User: A tyrosine on one of the target's strands lies against all three heavy-chain CDR loops of an antibody Fv. The target is the Ubiquitin Mut7-C domain-containing protein from Desulfosarcina ovata, possibly just one domain of it.

Target sequence: MKIRVRLYGTLGNDIPDHDRRTGKRVALPDGSKVSDLIAHLSIPPGKIGIITVDGNLAKAFDTLFEGNYVCMYHPIAGG

Starting Fv: VH: EVQLQQSGTVLARPGASVKMSCEASGYNLTYSFVHWVKQRPGQGLEWIGAILLLDGEISYIQKFKGKAKLTAVTSTTSVYMELSSLTNEDSAVYYCTLEDPLRSGQYWGQGTLVTVSA VL: EIVLTQSPVTLSVTPGDSVSLSCRASRDDGFPVHWFQQTSHESPRLLIKYTNQLASGIPSRFSGSGSGTDFTLSINSVETEDFGMYFCQQEGDGVPTFGGGTKLEIK

Modelled complex:
């Protein structure tokens, strides 16, 4: 399946072919989860604040489907 | 509930600049985008640019680079747009809209009317 | 850059009719389409997000569908408050682009 991921802040800096405006199209096996996407991108989980899938908050165990639009944001700096 | 309050109507002369504001209220808006949209009377919607409150990253459509300038005050979730070198083509209602990933919502200000006349 | 072409430009209907509004993207870039309504002189509001998700507070007579380059907003049994402008939007080429709009008016 193919999805699109957009990485905000510094999350995308070291990701090959990630464009800050259009993100990156990623091919994953059918049935892959958000955690599989994170591993595929080699992003340390501690560097991720929130994740959305098609505009809805998502968790690591949520299943991804063809055409999903995934956004990832770095954590808010603590007060 | 997230609410956006925009600054009041502006009457301006050609060549002047105007700075308008958009104040967002609500908890935890740091992951939100604030977008600006232009609408001339009887016409469609035209996206100008946006700022991500998380890191202050700003984007503009090419037509508005150099025309519009977005700034934000992160401590108060206030966003500003300045339009420079005004012409009659800049006469429009300008909306701010907030895209909030945490609430899965989108919220619109009431609009700011800008009228440019000699 | 993505161009969104909405058709028809104007659609005249009687309350109770069911209608479909078209939004066609100039290419398939894999981005979803969002739909906005603007009635009278009010601010636009979100109707449909991510092609087919009903926005909060929007009546179920509205629905969205489509993929690739062809997207549709459907209104089942148009009500008098539904007359106004409808815009589609897509974030192709990294910036949001609006279609030109469809005016839904009373026949």
């Amino acid at each position: 399946m193919k999805i699109r991921v957009r990485l905000y802040g510094t999350l995308g800096n070291d990701i090959p072919d990630h464009d800050r405006r259009t993100g990156k199209r990623v091919a994953l096996p059918d049935g892959s989860k958000v955690s599989d996407l994170i591993a595929h991108l080699s992003i340390p989980p501690g560097k991720i604040g929130i994740i959305t899938v098609d505009g809805n908050l998502a968790k690591a165990f949520d299943t991804l489907f063809e055409g999903n639009y995934v956004c990832m944001y770095h954590p808010i700096a603590g007060g | 509930e997230v609410q956006l309050q925009q600054s009041g109507t502006v009457l301006a002369r050609p060549g002047a600049s105007v700075k308008m504001s958009c104040e967002a209220s609500g908890y935890n808006l740091t992951y939100s985008f604030v977008h600006w949209v232009k609408q001339r009377p009887g016409q469609g919607l035209e996206w100008i640019g946006a700022i991500l409150l998380l890191d202050g990253e700003i984007s503009y459509i090419q037509k508005f680079k150099g025309k519009a300038k977005l700034t934000a005050v992160t401590s108060t979730t206030s966003v500003y747009m300045e339009l420079s070198s005004l012409t009659n083509e800049d006469s429009a209602v300008y909306y701010c809209t907030l895209e909030d990933p945490l609430r899965s919502g989108q919220y619109w200000g009431q609009g700011t009317l800008v009228t440019v006349s000699a | 850059e993505i161009v969104l072409t909405q058709s028809p430009v104007t659609l005249s209907v009687t309350p109770g009719d069911s209608v479909s509004l078209s939004c066609r993207a100039s290419r398939d870039d894999g981005f979803p389409v969002h739909w906005f309504q603007q009635t009278s002189h009010e601010s636009p509001r979100l109707l449909i997000k991510y092609t087919n998700q009903l926005a909060s507070g929007i009546p179920s007579r509205f629905s969205g569908s489509g993929s690739g380059t062809d997207f549709t907003l459907s209104i089942n049994s148009v009500e008098t408050e539904d007359f106004g402008m409808y815009f589609c939007q897509q974030e192709g080429d990294g910036v949001p682009t609006f279609g030109g709009g469809t005016k839904l008016e009373i026949k």

How are mutations judged?

Expert: Every structure and outcome here comes from computation, not from measured binding. Each step is compared with the template, the best design so far. Numbering is sequential along each chain, making that tyrosine target Y73.

User: What does heavy-chain S104L/light-chain F31V do?

Expert: The calculation strongly disfavors it. In the template, S104 in CDR-H3 hydrogen-bonds to target N56 and the G55 backbone, while F31 in CDR-L1 rests against target R4, T22 and Y69. Leucine lacks the hydroxyl and valine the ring, but the mutant cannot be placed reliably, and either loss could be responsible.

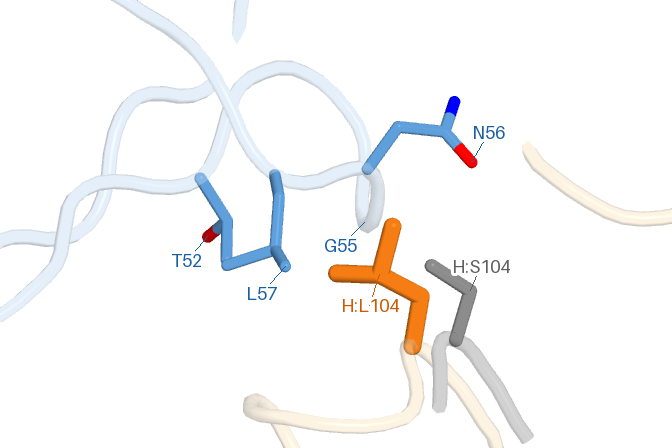
Heavy-chain S104L is overlaid on the template's pose near target T52, G55, N56 and L57, with the old side chain gray, the new one orange and target residues blue. Only one of the repeated predictions is pictured each time, with dashes for its possible hydrogen bonds; a bond that most other predictions lack is treated as absent in the text.

User: And heavy-chain L102A?

Expert: This step is strongly disfavored. L102 in CDR-H3 covers target I50 and L57, which alanine hardly reaches. That hydrophobic patch probably needs the longer side chain.

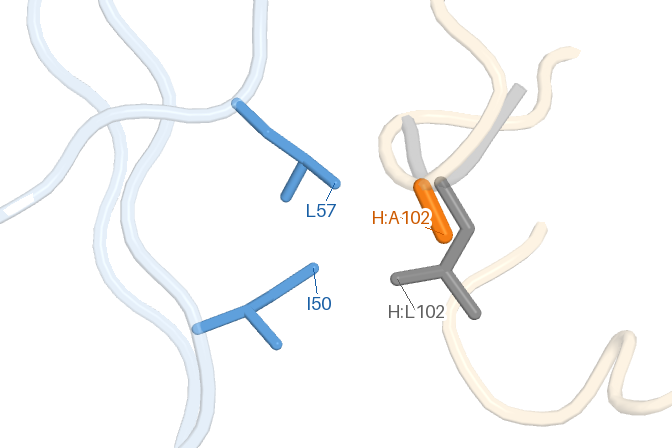
Heavy-chain L102A is shown with target I50 and L57.

User: What about heavy-chain P101A?

Expert: The calculation favors it, and it becomes the template. Both proline and alanine at this CDR-H3 position lie against target Y73, so the contacts don't explain the gain. Removing proline's backbone constraint may let the loop settle better.

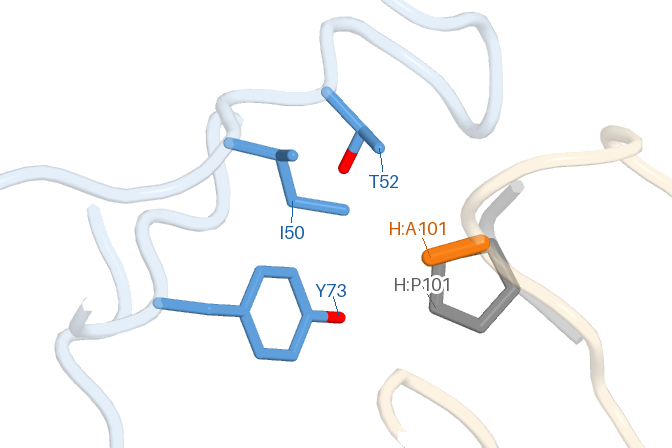
Heavy-chain P101A appears beside target I50, T52 and Y73.

User: How does light-chain D29E fare?

Expert: The calculation is indifferent, so the template keeps aspartate. Either residue in CDR-L1 hydrogen-bonds to target R4 through its own backbone, which may be why side-chain length matters little.

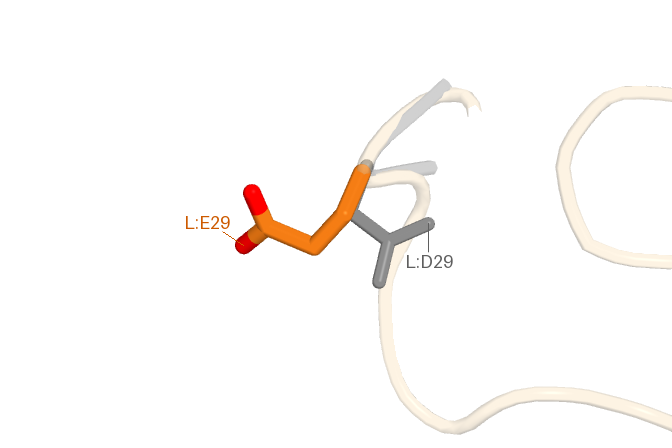
Light-chain D29E has no target residue near enough to draw.

User: What happens with heavy-chain Y31I?

Expert: It is heavily disfavored. Y31 in CDR-H1 nestles against target I50, Y73 and I76 and hydrogen-bonds to the backbone of target H74 and I76. Isoleucine is hydrophobic but offers neither ring nor hydroxyl, and no dependable binding arrangement emerges.

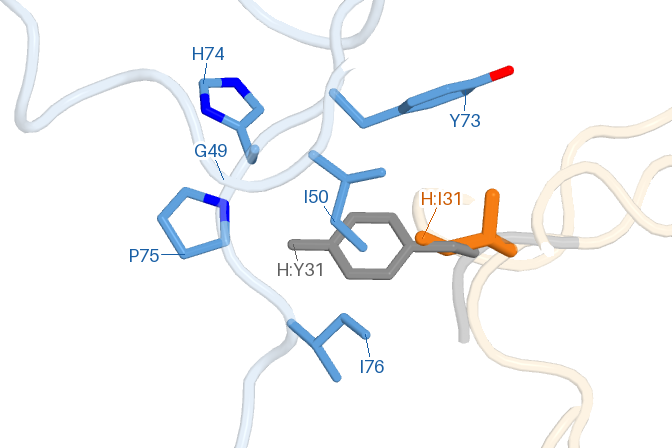
Heavy-chain Y31I is shown among target I50, Y73, H74 and I76.

User: And light-chain F31D/Q53T?

Expert: The calculation strongly disfavors the pair. Aspartate trades the ring's packing for a salt bridge to target R4. In CDR-L2, threonine loses glutamine's hydrogen bonds to target N56 and the D54 backbone. The Fv shifts, and heavy-chain Y31 leaves target I50 and Y73. One new charge pair apparently cannot repay those losses.

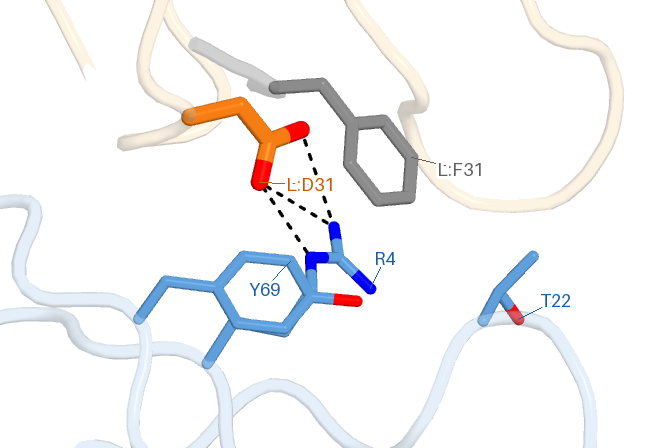
Light-chain F31D appears with target R4, T22 and Y69.

User: What does heavy-chain N28D/light-chain P96Y do?

Expert: It is favored, and both mutations join the template. N28 in CDR-H1 only grazes target I76, and aspartate makes no lasting contact, nor does either residue at position 96 in CDR-L3. Nearby, light-chain G94 gains a backbone-to-backbone hydrogen bond with target R21. The benefit may be indirect, through loop shape, and neither mutation can be credited alone.

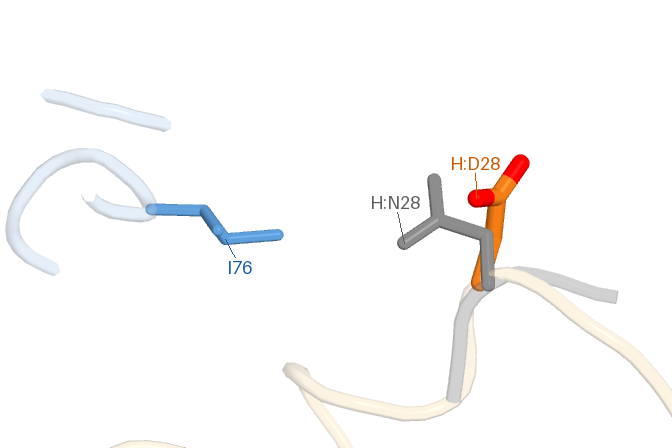
Heavy-chain N28D is drawn near target I76.

User: How about heavy-chain Y31R?

Expert: The calculation disfavors it sharply. No trustworthy placement is found. Arginine can donate hydrogen bonds, but its flexible, charged side chain probably suits target I50, Y73 and I76 less well than tyrosine's ring does.

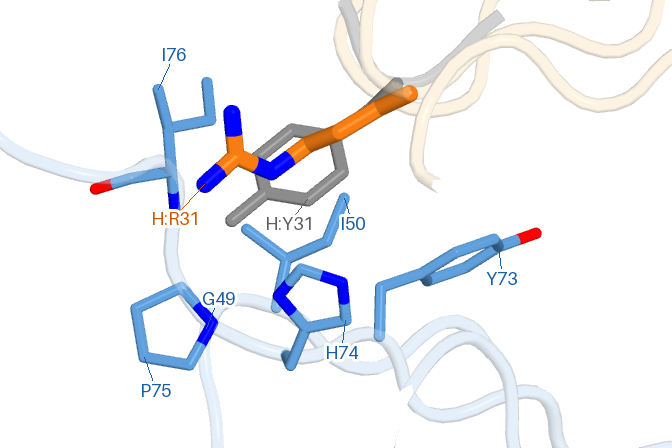
Heavy-chain Y31R is overlaid on the template's pose beside target I50, Y73, H74 and I76.

User: And heavy-chain Y31F/F33Y?

Expert: This CDR-H1 pair is strongly disfavored. Position 31 loses the hydroxyl that can bond to the target backbone, while F33, which lies against target Y8 and Y73, gains one that might crowd its site. The mutant's position on the target is uncertain, and the two effects cannot be separated.

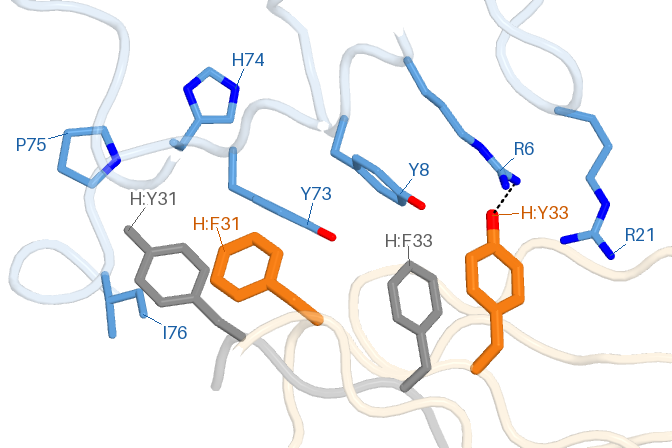
Heavy-chain Y31F/F33Y is shown with target Y8, Y73, H74 and I76.

User: What comes of light-chain E91Q/D93F?

Expert: The calculation disfavors it. In CDR-L3, E91 forms a salt bridge with target R6 and a hydrogen bond with target Y69, and the D93 backbone bonds to target R21. Glutamine merely leans on target Y69, and phenylalanine on target T22. Removing two acids probably suits this arginine-rich surface poorly.

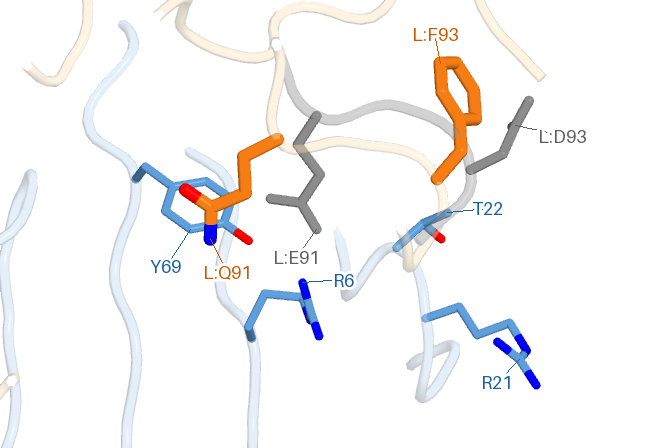
Light-chain E91Q/D93F appears with target R6, R21, T22 and Y69.

User: What about heavy-chain Y31N?

Expert: It is disfavored by a wide margin. Asparagine still meets target I50 and Y73, but loses target I76 and both backbone hydrogen bonds, presumably for lack of reach. Heavy-chain F33 and L54 also lose contact with target Y73, suggesting that the binder's tyrosine helps seat its neighbors.

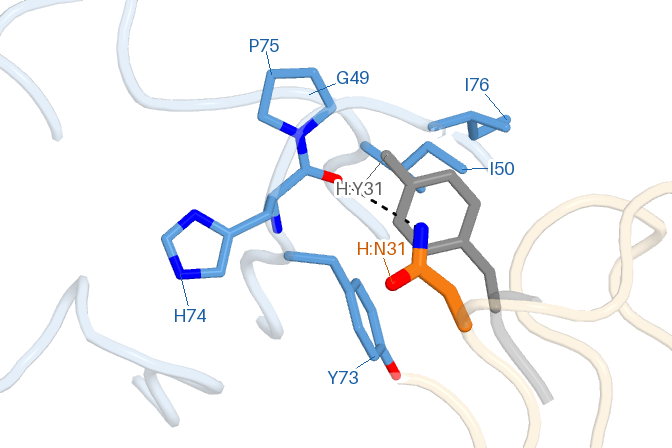
Heavy-chain Y31N is drawn among target I50, Y73, H74 and I76.

User: And heavy-chain L102I/light-chain K49L?

Expert: This step is disfavored. Isoleucine, like alanine earlier, only brushes target I50 and L57, so leucine's shape may matter as well as its size. The framework mutation K49L also removes a faint contact with target G55 and N56 and could share the blame.

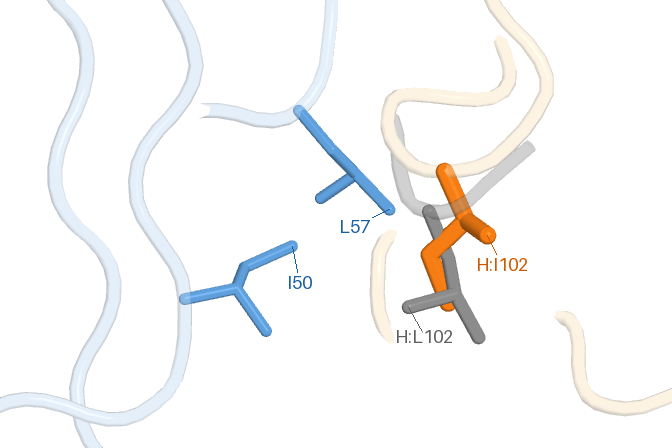
Heavy-chain L102I is shown beside target I50 and L57.

User: How does light-chain Q53R do?

Expert: It is neither favored nor disfavored, and glutamine stays. Arginine replaces two hydrogen bonds with packing and a salt bridge at target D54. Elsewhere, hydrogen bonds form to the backbone of target G55 and L57, while heavy-chain L102 loses target L57. The gains and losses seem to cancel.

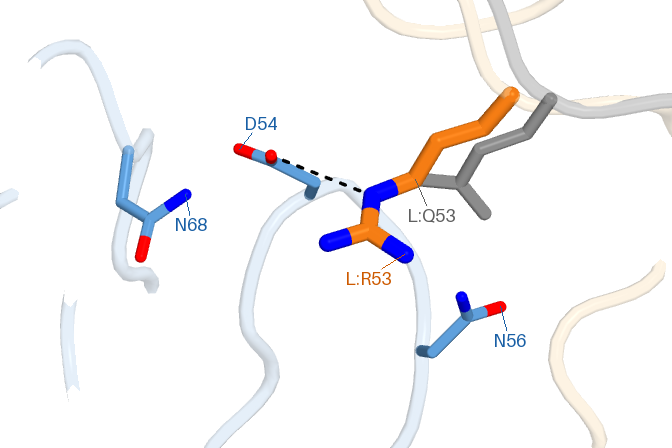
Light-chain Q53R appears with target D54, N56 and N68.

User: What happens with heavy-chain L54Y/D55E?

Expert: The calculation strongly disfavors it. In CDR-H2, tyrosine keeps leucine's contacts with target Y73 and H74, adds target Y8, G9 and I76, and hydrogen-bonds to target H74. Glutamate keeps the bond to the target G9 backbone and adds a salt bridge to target R20. However, light-chain Q53 and G94 lose their bonds to the target backbone. Extra bulk on one side may unsettle the other.

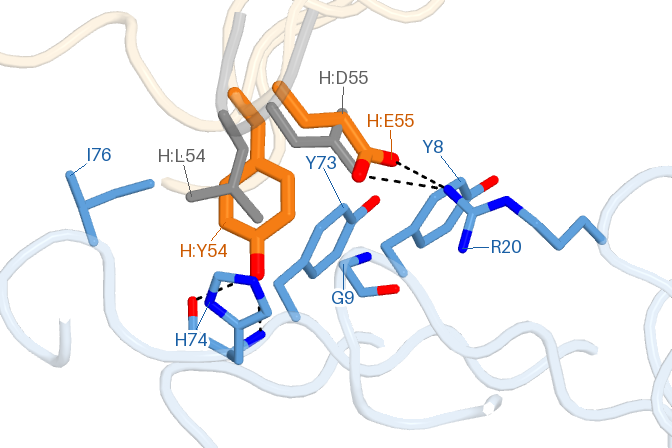
Heavy-chain L54Y/D55E is shown with target Y8, G9, R20, Y73, H74 and I76.

User: And heavy-chain D55Q?

Expert: It is disfavored. Glutamine retains the hydrogen bond to the target G9 backbone and adds packing there, so the contacts offer no clear reason. A short acidic side chain may fit best, which would also agree with the previous step.

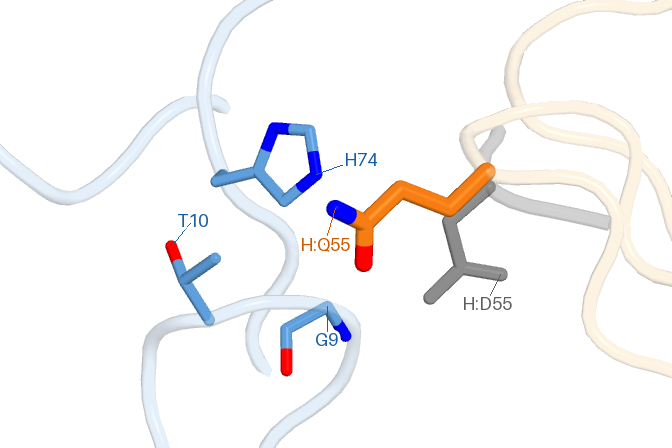
Heavy-chain D55Q is drawn beside target G9, T10 and H74.

User: What about light-chain F31Y/Y50L?

Expert: The calculation heavily disfavors this pair. In the template, F31 touches target R4 and Y69, and Y50 in CDR-L2 spreads over target D54, G55 and Y69. The added hydroxyl or the lost ring could disturb this packing, but the modelled complex is too uncertain to say.

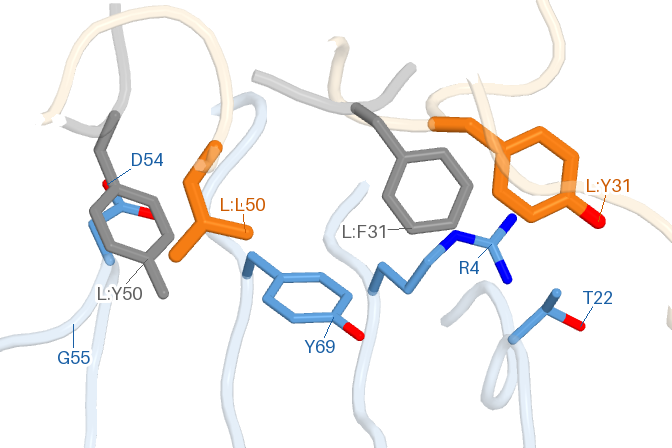
Light-chain F31Y/Y50L appears with target R4, T22, D54, G55 and Y69.

User: How does heavy-chain T30I/light-chain F31K fare?

Expert: It is strongly disfavored. Isoleucine in CDR-H1 touches target I76 as threonine does. Lysine loses the ring's contact with target Y69 and brings a positive charge close to target R4, while hydrogen bonds to target I76 and Y69 disappear elsewhere. Repulsion is a plausible cause, though the lysine is not tested alone.

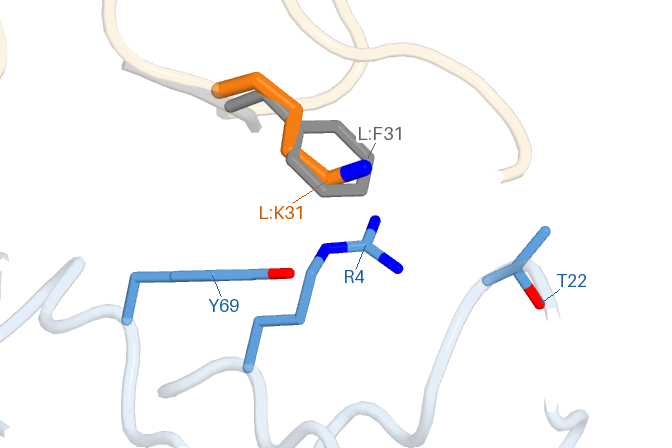
Light-chain F31K is shown near target R4, T22 and Y69.

User: And light-chain G94L?

Expert: The calculation disfavors it. Leucine keeps the backbone hydrogen bond with target R21 and adds packing against target R20 and R21, which leaves the result unexplained. CDR-L3 may need glycine's flexibility.

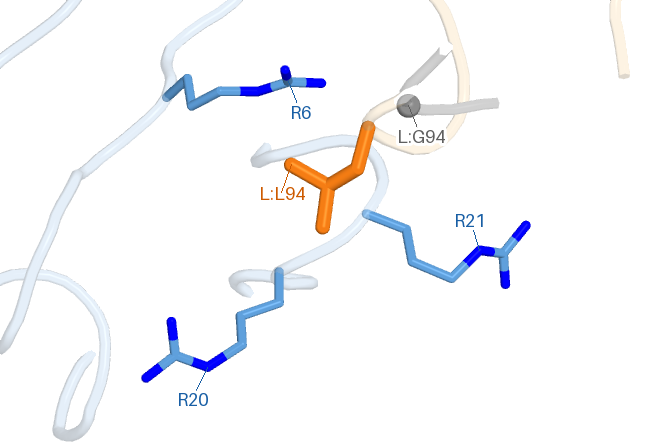
Light-chain G94L is drawn with target R6, R20 and R21.

User: Which design comes out best?

Expert: The template carrying heavy-chain N28D/P101A and light-chain P96Y. The calculation strongly favors it over the start and models its interface with confidence.

Its sequence: VH: EVQLQQSGTVLARPGASVKMSCEASGYDLTYSFVHWVKQRPGQGLEWIGAILLLDGEISYIQKFKGKAKLTAVTSTTSVYMELSSLTNEDSAVYYCTLEDALRSGQYWGQGTLVTVSA VL: EIVLTQSPVTLSVTPGDSVSLSCRASRDDGFPVHWFQQTSHESPRLLIKYTNQLASGIPSRFSGSGSGTDFTLSINSVETEDFGMYFCQQEGDGVYTFGGGTKLEIK

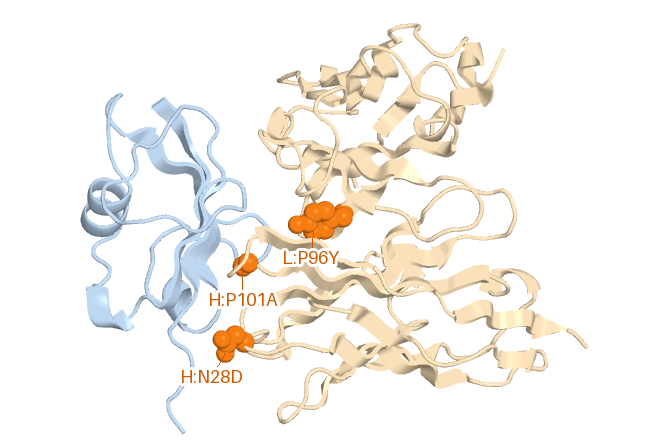
The whole final complex shows the target in pale blue and the binder in pale orange, with side chains that differ from the start as orange spheres.

User: What does this target want from a binder?

Expert: Around target Y73, the predictions favor tyrosine at heavy-chain 31, combining ring packing with hydrogen bonds to the target backbone. They also favor leucine at heavy-chain 102 to cover target I50 and L57, alanine over proline at heavy-chain 101, aspartate at heavy-chain 55 and glycine at light-chain 94.

Paired mutations give less direct support for aromatic rings at heavy-chain 33 and light-chain 31 and 50, an acid at light-chain 91 facing target R6, and heavy-chain D28 together with light-chain Y96. Light-chain 29 accepts either acid, and light-chain 53 glutamine or arginine.

The predictions argue against trimming heavy-chain Y31 or L102 and, more tentatively, against positive charge beside target R4 or extra bulk in CDR-H2. More contacts alone do not mean better predicted binding.